# Fitting a minibinder to Cx9C motif-containing protein 4

A tryptophan on a loop between helices is the landmark of this site on mitochondrial Cx9C motif-containing protein 4 from Exobasidiomycetes. The binder facing it is a helical minibinder of 70 residues. All structures and shifts in binding described here are computed, and none has been checked by experiment.

Target sequence: MPSDNLDGDSPCHPHACAIQSCMQKTWDQDKCQALIDDLHRCCARFYIKKPGAATESCPLESVVRKRLKGMNEDGLLKDMEKNAK

Starting binder: PPEIKEEIKKIILKYWILEIMSDISDEDQKEIKKLLKELVKELKSENINEEKIEELVEKLEKIERKIRKQ

A model of the two together, with the target as the first chain:
Amino acid sequence: MPSDNLDGDSPCHPHACAIQSCMQKTWDQDKCQALIDDLHRCCARFYIKKPGAATESCPLESVVRKRLKGMNEDGLLKDMEKNAK
Amino acid sequence: PPEIKEEIKKIILKYWILEIMSDISDEDQKEIKKLLKELVKELKSENINEEKIEELVEKLEKIERKIRKQ
């Protein structure tokens, strides 16, 4: 499992690396989907911990919320909404 | 030829990252995924159809311009 590195220099970067490695080995988006989902979960945890921050490995917070809705991650979405207030 | 295969790989990776990272409609997301699967099919073929590649890339560039205008 890739590390989140939420307090490091590049939050969620190992998740991004795992996705790129998967695509270069398989050339099959569907085989890499679980890793893409893990990136979005890491990015959600990043935004929960550091509201308003940014990292190169994560989409904007609004994009992460949209992706989580499609993933049935109501718990992470609820936690992200708490920080919006 | 290995040059065209490497070009196709670069295009696939570029647009796959764009699809993951960008604020795009569900319709455009599905279209990018479909176009990328077609590019992968050409990458794996014995006789790469360059006209098909150009058509697929043009469709991807259209979506990219749409994203950049937001």

At the start, the binder surrounds target W27 with K9, I12 and L13 from helix 1 and V40 and L43 from helix 2. Further along helix 1, W16 and I20 cover a hydrophobic patch that includes target I19, M23 and I36, and the following loop meets target V63, K66 and R67. Each variant alters the working design, meaning the best binder so far, and its changes carry forward only if the prediction improves.

## 1. E19->G and I32->V

Against the target, E19->G with I32->V makes for a better predicted binder. Position 19, late in helix 1, keeps its backbone hydrogen bond to target R67, while position 32 in helix 2 has no lasting contact either way. Nearby, binder K33 gains a salt bridge to target D30. That may contribute, though neither change can be credited alone. Both enter the working design.

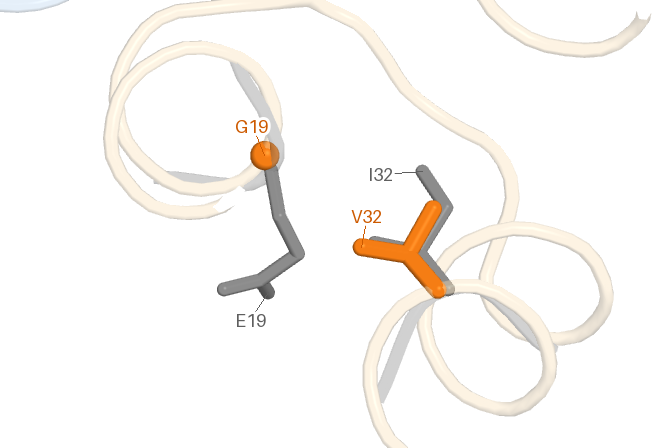
E19->G and I32->V, with old side chains gray and new ones orange; target residues, blue in close-ups, are too distant to appear here. In every panel, a dashed line is a polar contact in that particular model; some don't hold up in repeat predictions, and the text doesn't count them.

## 2. D23->S and L43->A

Swap in D23->S and L43->A, and the binder is predicted to end up far weaker. In the loop, D23 lies against target V63 and pairs with target K66; serine loses the salt bridge and only grazes the valine. In helix 2, alanine cannot reach target W27 as leucine does. Either loss could explain the drop.

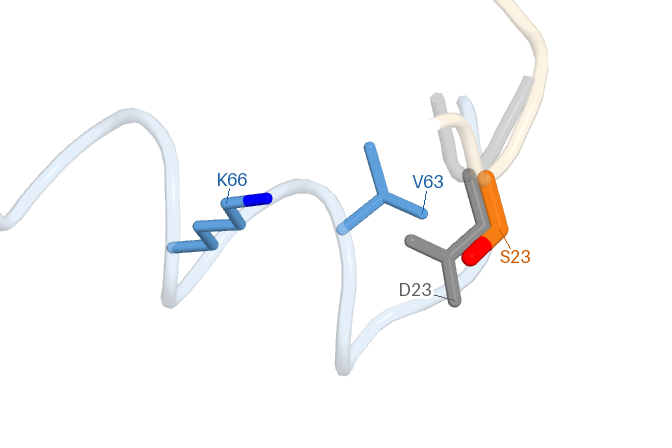
D23->S beside target V63 and K66.

## 3. S22->P and K33->I

S22->P with K33->I is expected to weaken binding severely. The variant cannot be placed reliably on the target, so its contacts are unknown. Proline might distort the loop where S22 makes a backbone hydrogen bond to target R67, and isoleucine in helix 2 cannot replace the lysine's salt bridge to target D30.

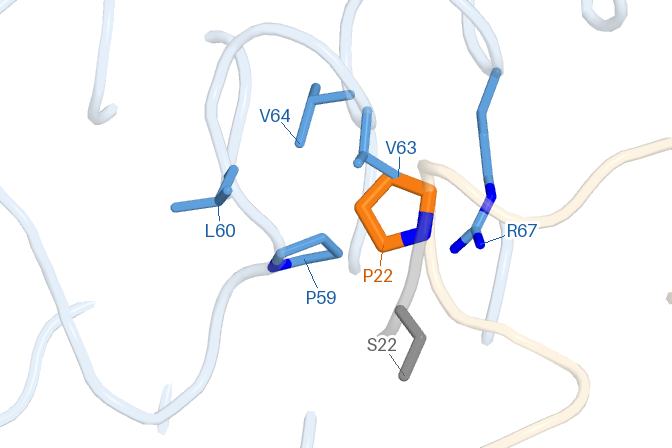
S22->P laid onto the earlier design's pose, near target P59, V63 and R67.

## 4. L13->R and I17->L

Predicted binding strength for the L13->R, I17->L variant is lower than for the working design. In helix 1, L13 nestles against target M23, Q24 and W27, whereas arginine merely brushes the tryptophan. Position 17 loses its faint touch on target Q20, and contacts with target Q29 and V63 also slip. A charged tip probably suits this largely nonpolar spot poorly.

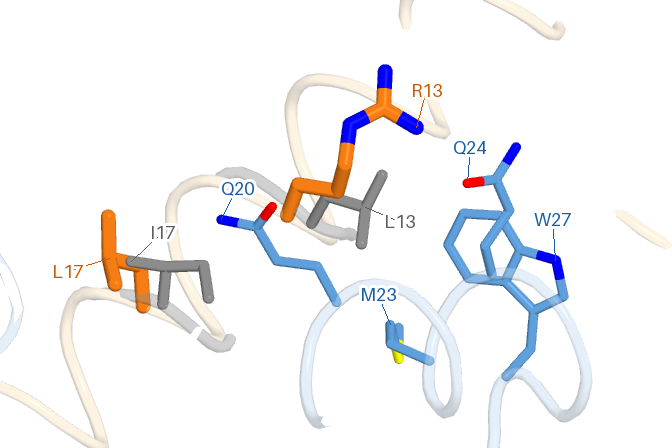
L13->R and I17->L with target Q20, M23, Q24 and W27.

## 5. I20->T and V40->L

The computed affinity of the I20->T, V40->L variant comes out far behind the working design. Threonine keeps the helix 1 backbone bond to target R67 but gives up isoleucine's hydrophobic contact with target I36. Leucine at 40 retains target W27 and adds target Q29, while elsewhere in helix 2, K44 gains a hydrogen bond and K37 loses its salt bridge. Lost packing, a nudged helix or both could be responsible.

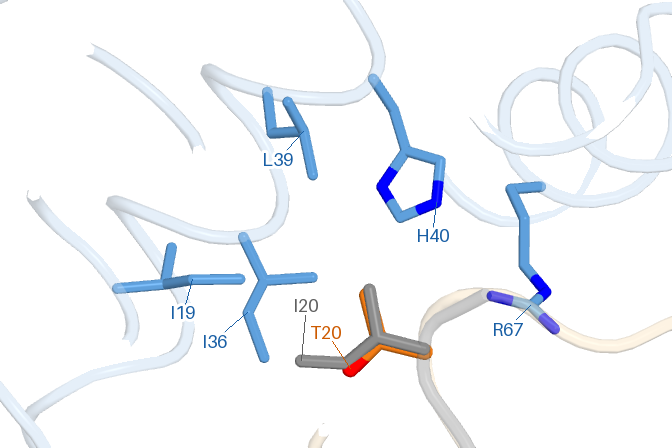
I20->T among target I19, I36, L39, H40 and R67.

## 6. G19->Q and K37->Q

With G19->Q and K37->Q in place, the target is predicted to be engaged about as well as before. Position 19 again keeps its backbone bond to target R67. In helix 2, position 37 trades a salt bridge with target D30 for a glancing contact with target Q29. That bridge looks dispensable, perhaps because binder K33 pairs with the same aspartate.

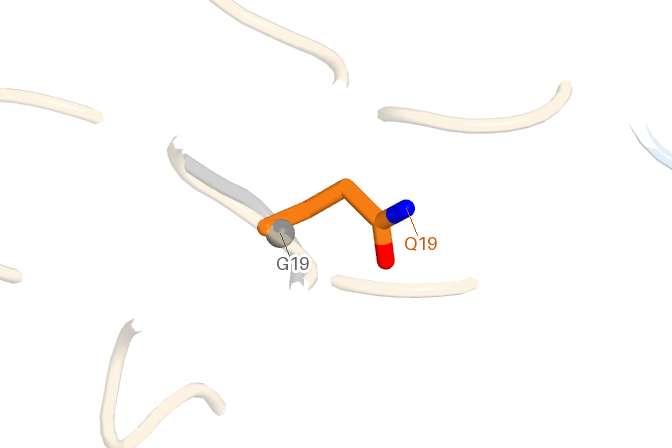
G19->Q, with no target residue near enough to draw.

## 7. L13->Y and K33->A

L13->Y with K33->A makes for a worse binder in the prediction. Tyrosine meets target M23, Q24 and W27, just as leucine does. Alanine keeps the backbone bond to target Q29 but loses both the packing there and the salt bridge to target D30. The contacts point toward position 33, although the tyrosine's bulk may also cost something.

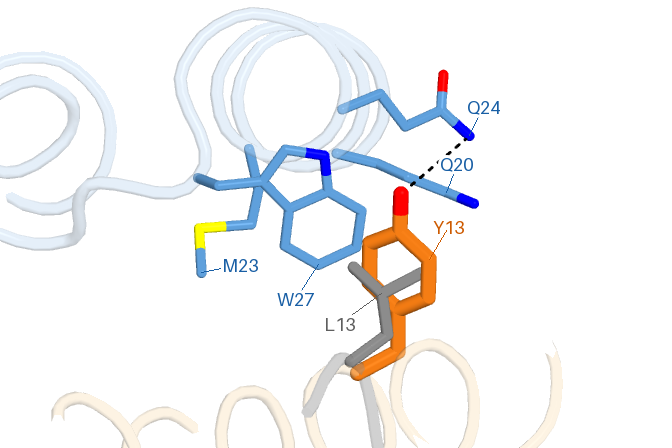
L13->Y facing target Q20, M23, Q24 and W27.

## 8. W16->V and I17->M

Swap in W16->V and I17->M, and the modelled binder ends up stronger. In helix 1, W16 spans target I19, M23, Q29, C32 and I36; valine keeps only target M23 and Q29. Methionine settles against target Q20, which isoleucine hardly reached, and binder I20 picks up target I19, although some contacts elsewhere disappear.

Removing the bulky ring may let its neighbors sit better, or the flexible methionine may supply the gain. Both changes join the working design.

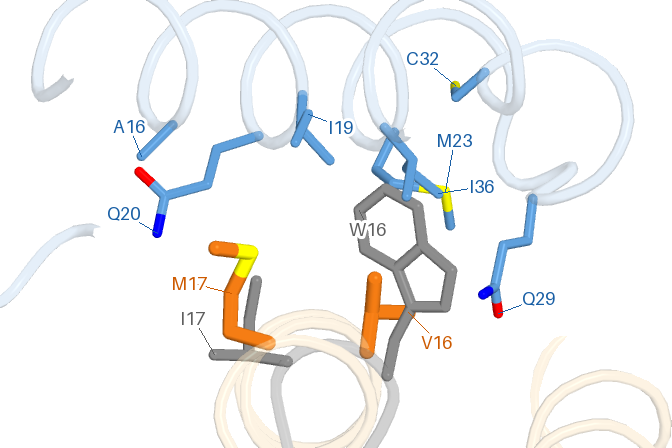
W16->V and I17->M with target I19, Q20, M23, Q29 and I36.

## 9. L13->I and K52->I

L13->I with K52->I is expected to leave binding about as it is. Isoleucine at 13 retains target Q24 and W27 and adds target Q20 and M23, while position 52 in helix 3 stays off the interface. The wider contact brings no evident benefit, suggesting that either aliphatic side chain serves at 13.

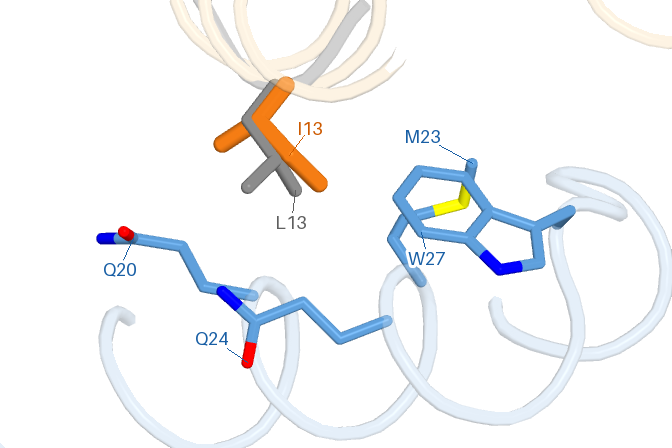
L13->I beside target Q20, M23, Q24 and W27.

## 10. L13->I and K33->R

Modelled binding for the L13->I, K33->R variant seems level with the working design. Isoleucine here touches target Q20, M23 and W27, letting go of target Q24. Arginine preserves the salt bridge to target D30, leans on target Q29 and hydrogen-bonds to target Q33. Both changes conserve the original chemistry, which may matter more than the added contacts.

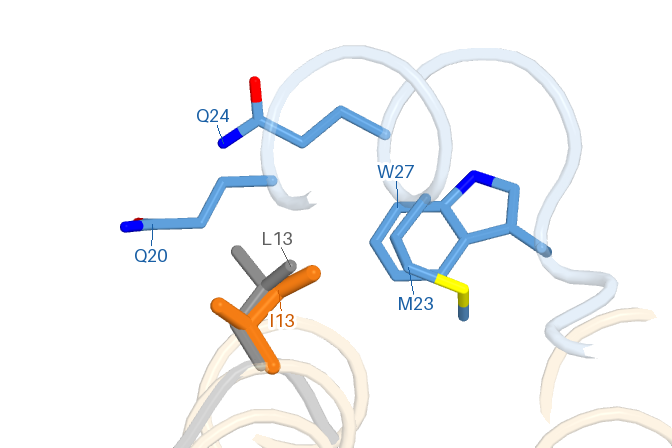
L13->I in this variant, with target Q20, M23, Q24 and W27.

## 11. I12->F and M21->F

Set against the working design, the predicted affinity of the I12->F, M21->F variant comes out behind. Both helix 1 rings reach further: F12 adds target M23 to target W27, and F21 adds target L39 and P59 to target S57 and C58. However, binder I20 loses target I19. The rigid rings may be propping the helix away from that patch.

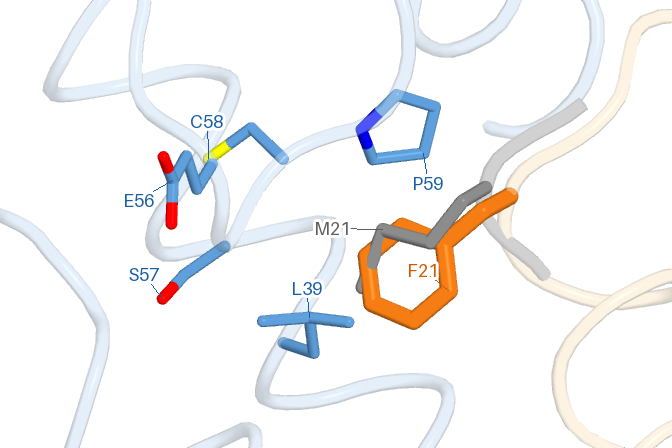
M21->F against target L39, S57, C58 and P59.

## 12. E7->F and S22->G

With E7->F and S22->G in place, predicted engagement of the target is worse. Position 7 in helix 1 makes no stable contact in either form. Glycine keeps the loop's backbone bond to target R67, but binder D23 loses its salt bridge to target K66 and binder V16 leaves target Q29, despite gains beside the glycine. A floppier loop is a plausible cause.

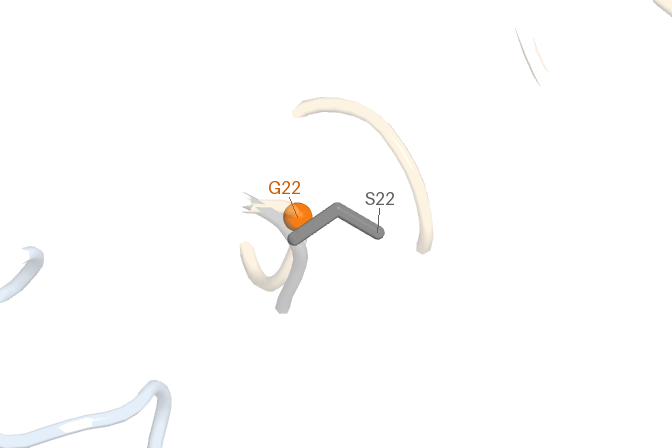
S22->G, with no target residue close enough to show.

## 13. L36->S and L43->Y

L36->S with L43->Y, both in helix 2, makes for a poorer predicted binder. Serine gives up a marginal contact with target Q29, and tyrosine takes over leucine's place on target W27. Helix 1 gains some contacts, but its L13 loses target W27, its G19 loses target R67 and its I20 loses target I19. Crowding at the tryptophan might spread along the interface in this way.

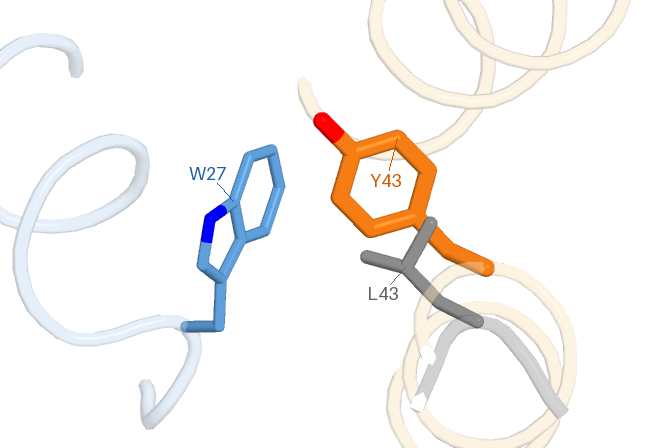
L43->Y next to target W27.

## 14. I20->N and I24->L

Introduce I20->N and I24->L, and the computed binding ends up much weaker. Asparagine abandons target I19, I36 and R67 for a hydrogen bond to target Q33, and loop position 24 loses its light touch on target K66 and R67. The binder shifts, breaking the backbone bonds from its G19 and S22 to target R67. Together with the threonine variant, this suggests that position 20 needs a nonpolar side chain.

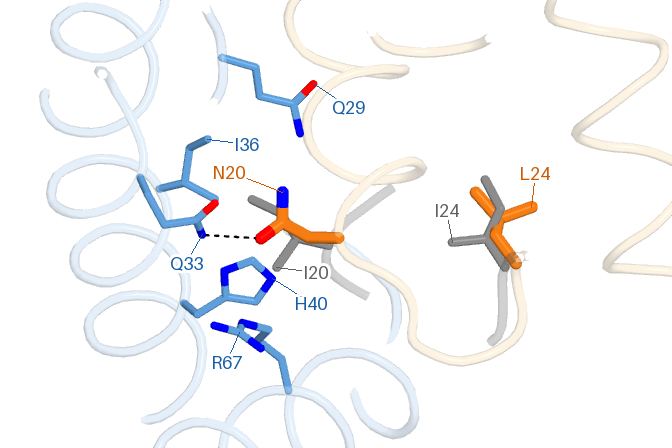
I20->N and I24->L, with the old binder laid onto the new pose, near target Q33, I36 and R67.

## 15. P2->R and K33->R

P2->R with K33->R is expected to leave binding essentially unchanged. Position 2, at the start of helix 1, stays clear of the target. Arginine at 33 again keeps the bridge to target D30 and adds target Q29 and Q33, so lysine and arginine look interchangeable here.

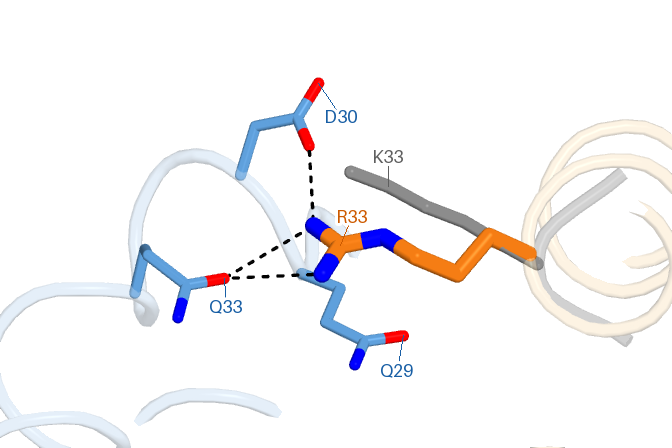
K33->R with target Q29, D30 and Q33.

## 16. Q29->Y and L36->I

Predicted binding strength for the Q29->Y, L36->I variant is on a par with the working design. The binder's Q29, in helix 2, has no regular partner, whereas tyrosine hydrogen-bonds to the target's Q29. Position 36 skims that same glutamine before and after. A bond at the rim may gain little over bonding to water.

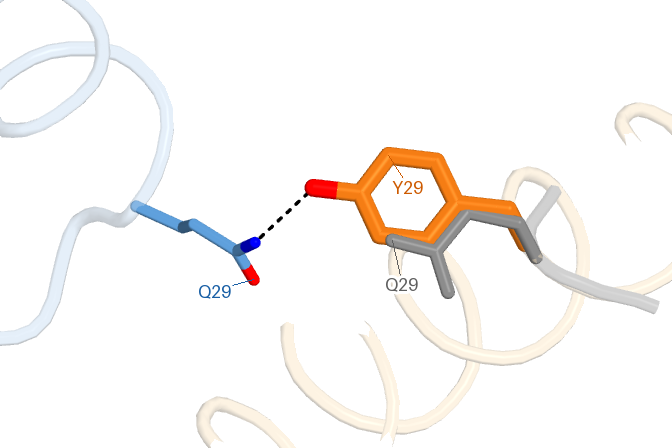
Binder Q29->Y beside the target's Q29.

## 17. I20->M and K44->R

The modelled affinity of the I20->M, K44->R variant falls behind the working design. Methionine keeps target I19 and I36 and reaches target L39, but the backbone bond to target R67 goes, and binder M17 leaves target Q20. In helix 2, arginine turns a faint contact with target T26 into a hydrogen bond to its backbone. Isoleucine's branched shape may therefore matter at 20, beyond being hydrophobic.

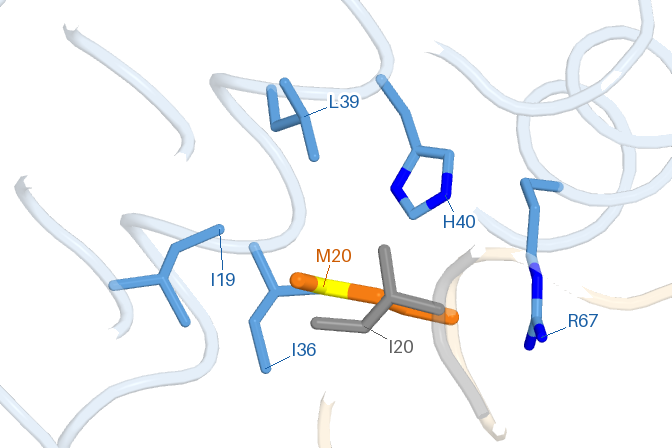
I20->M among target I19, I36, L39, H40 and R67.

## 18. I12->W and V16->F

With I12->W and V16->F in place, the target is predicted to be held far less well. Tryptophan keeps target W27 and adds target M23, while phenylalanine extends valine's footprint to target I19 and I36. Their neighbors suffer: binder L13 loses target Q24 and W27, and binder M17 loses target Q20. Large rings on this face of helix 1 again seem to displace useful packing.

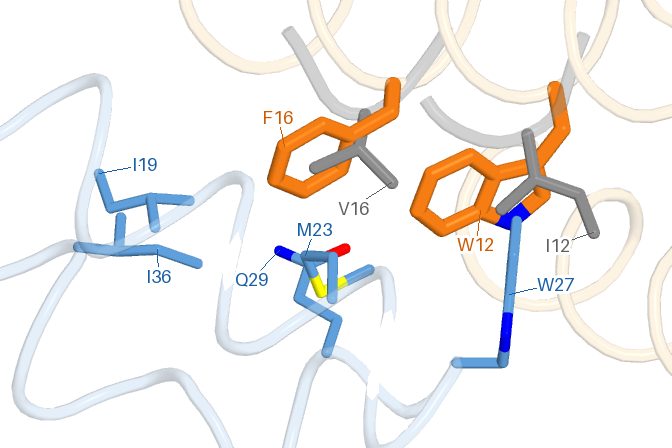
V16->F and I12->W with target I19, M23, W27, Q29 and I36.

## 19. M21->V and L36->M

M21->V with L36->M makes for a much worse predicted binder. At the end of helix 1, valine keeps target S57 but loses target C58, and position 36 drifts from its slight contact with target Q29. Although binder L13 and M17 gain packing, the loop's S22 and D23 lose target R67 and V63, respectively. Methionine's reach may help seat that loop.

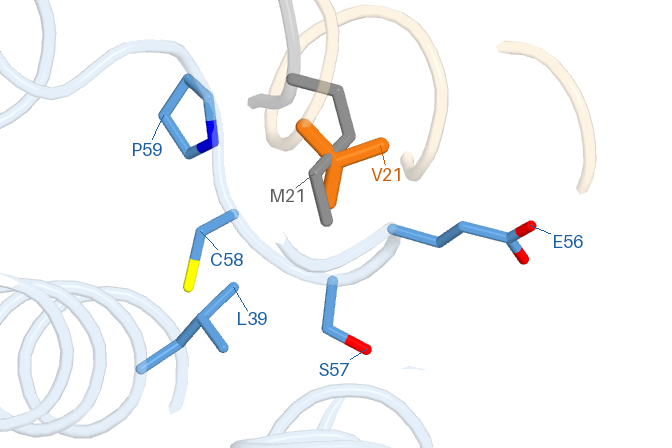
M21->V near target L39, S57, C58 and P59.

## The final design and what the target wants

The best design is variant 8, which carries E19->G, I32->V, W16->V and I17->M. Its modelled interface is confident, and it is predicted to bind far better than the start.

Final binder: PPEIKEEIKKIILKYVMLGIMSDISDEDQKEVKKLLKELVKELKSENINEEKIEELVEKLEKIERKIRKQ

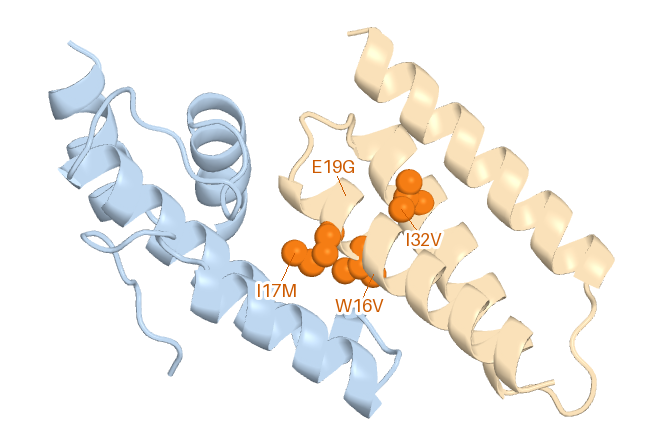
The final complex, with the target pale blue, the binder pale orange and side chains that differ from the start as orange spheres.

Because the changes came in pairs, preferences at single positions are inferences. Around target W27, the predictions favor medium aliphatic side chains: binder I12, V40, L43 and leucine or isoleucine at 13, alongside K9. Further along helix 1, they favor a small V16 paired with M17, isoleucine at 20 against target I19 and I36, and methionine at 21 against target S57 and C58.

At the polar edges, they favor a backbone that hydrogen-bonds to target R67, a binder loop retaining S22 and D23 with the aspartate facing target K66, and lysine or arginine at 33 opposite target D30. They disfavor polar residues at 20, proline or glycine at 22, shorter side chains at 21 or 43, and added aromatic bulk on the hydrophobic face. Extra contacts alone do not predict stronger binding, so judge each change by what its neighbors keep as well.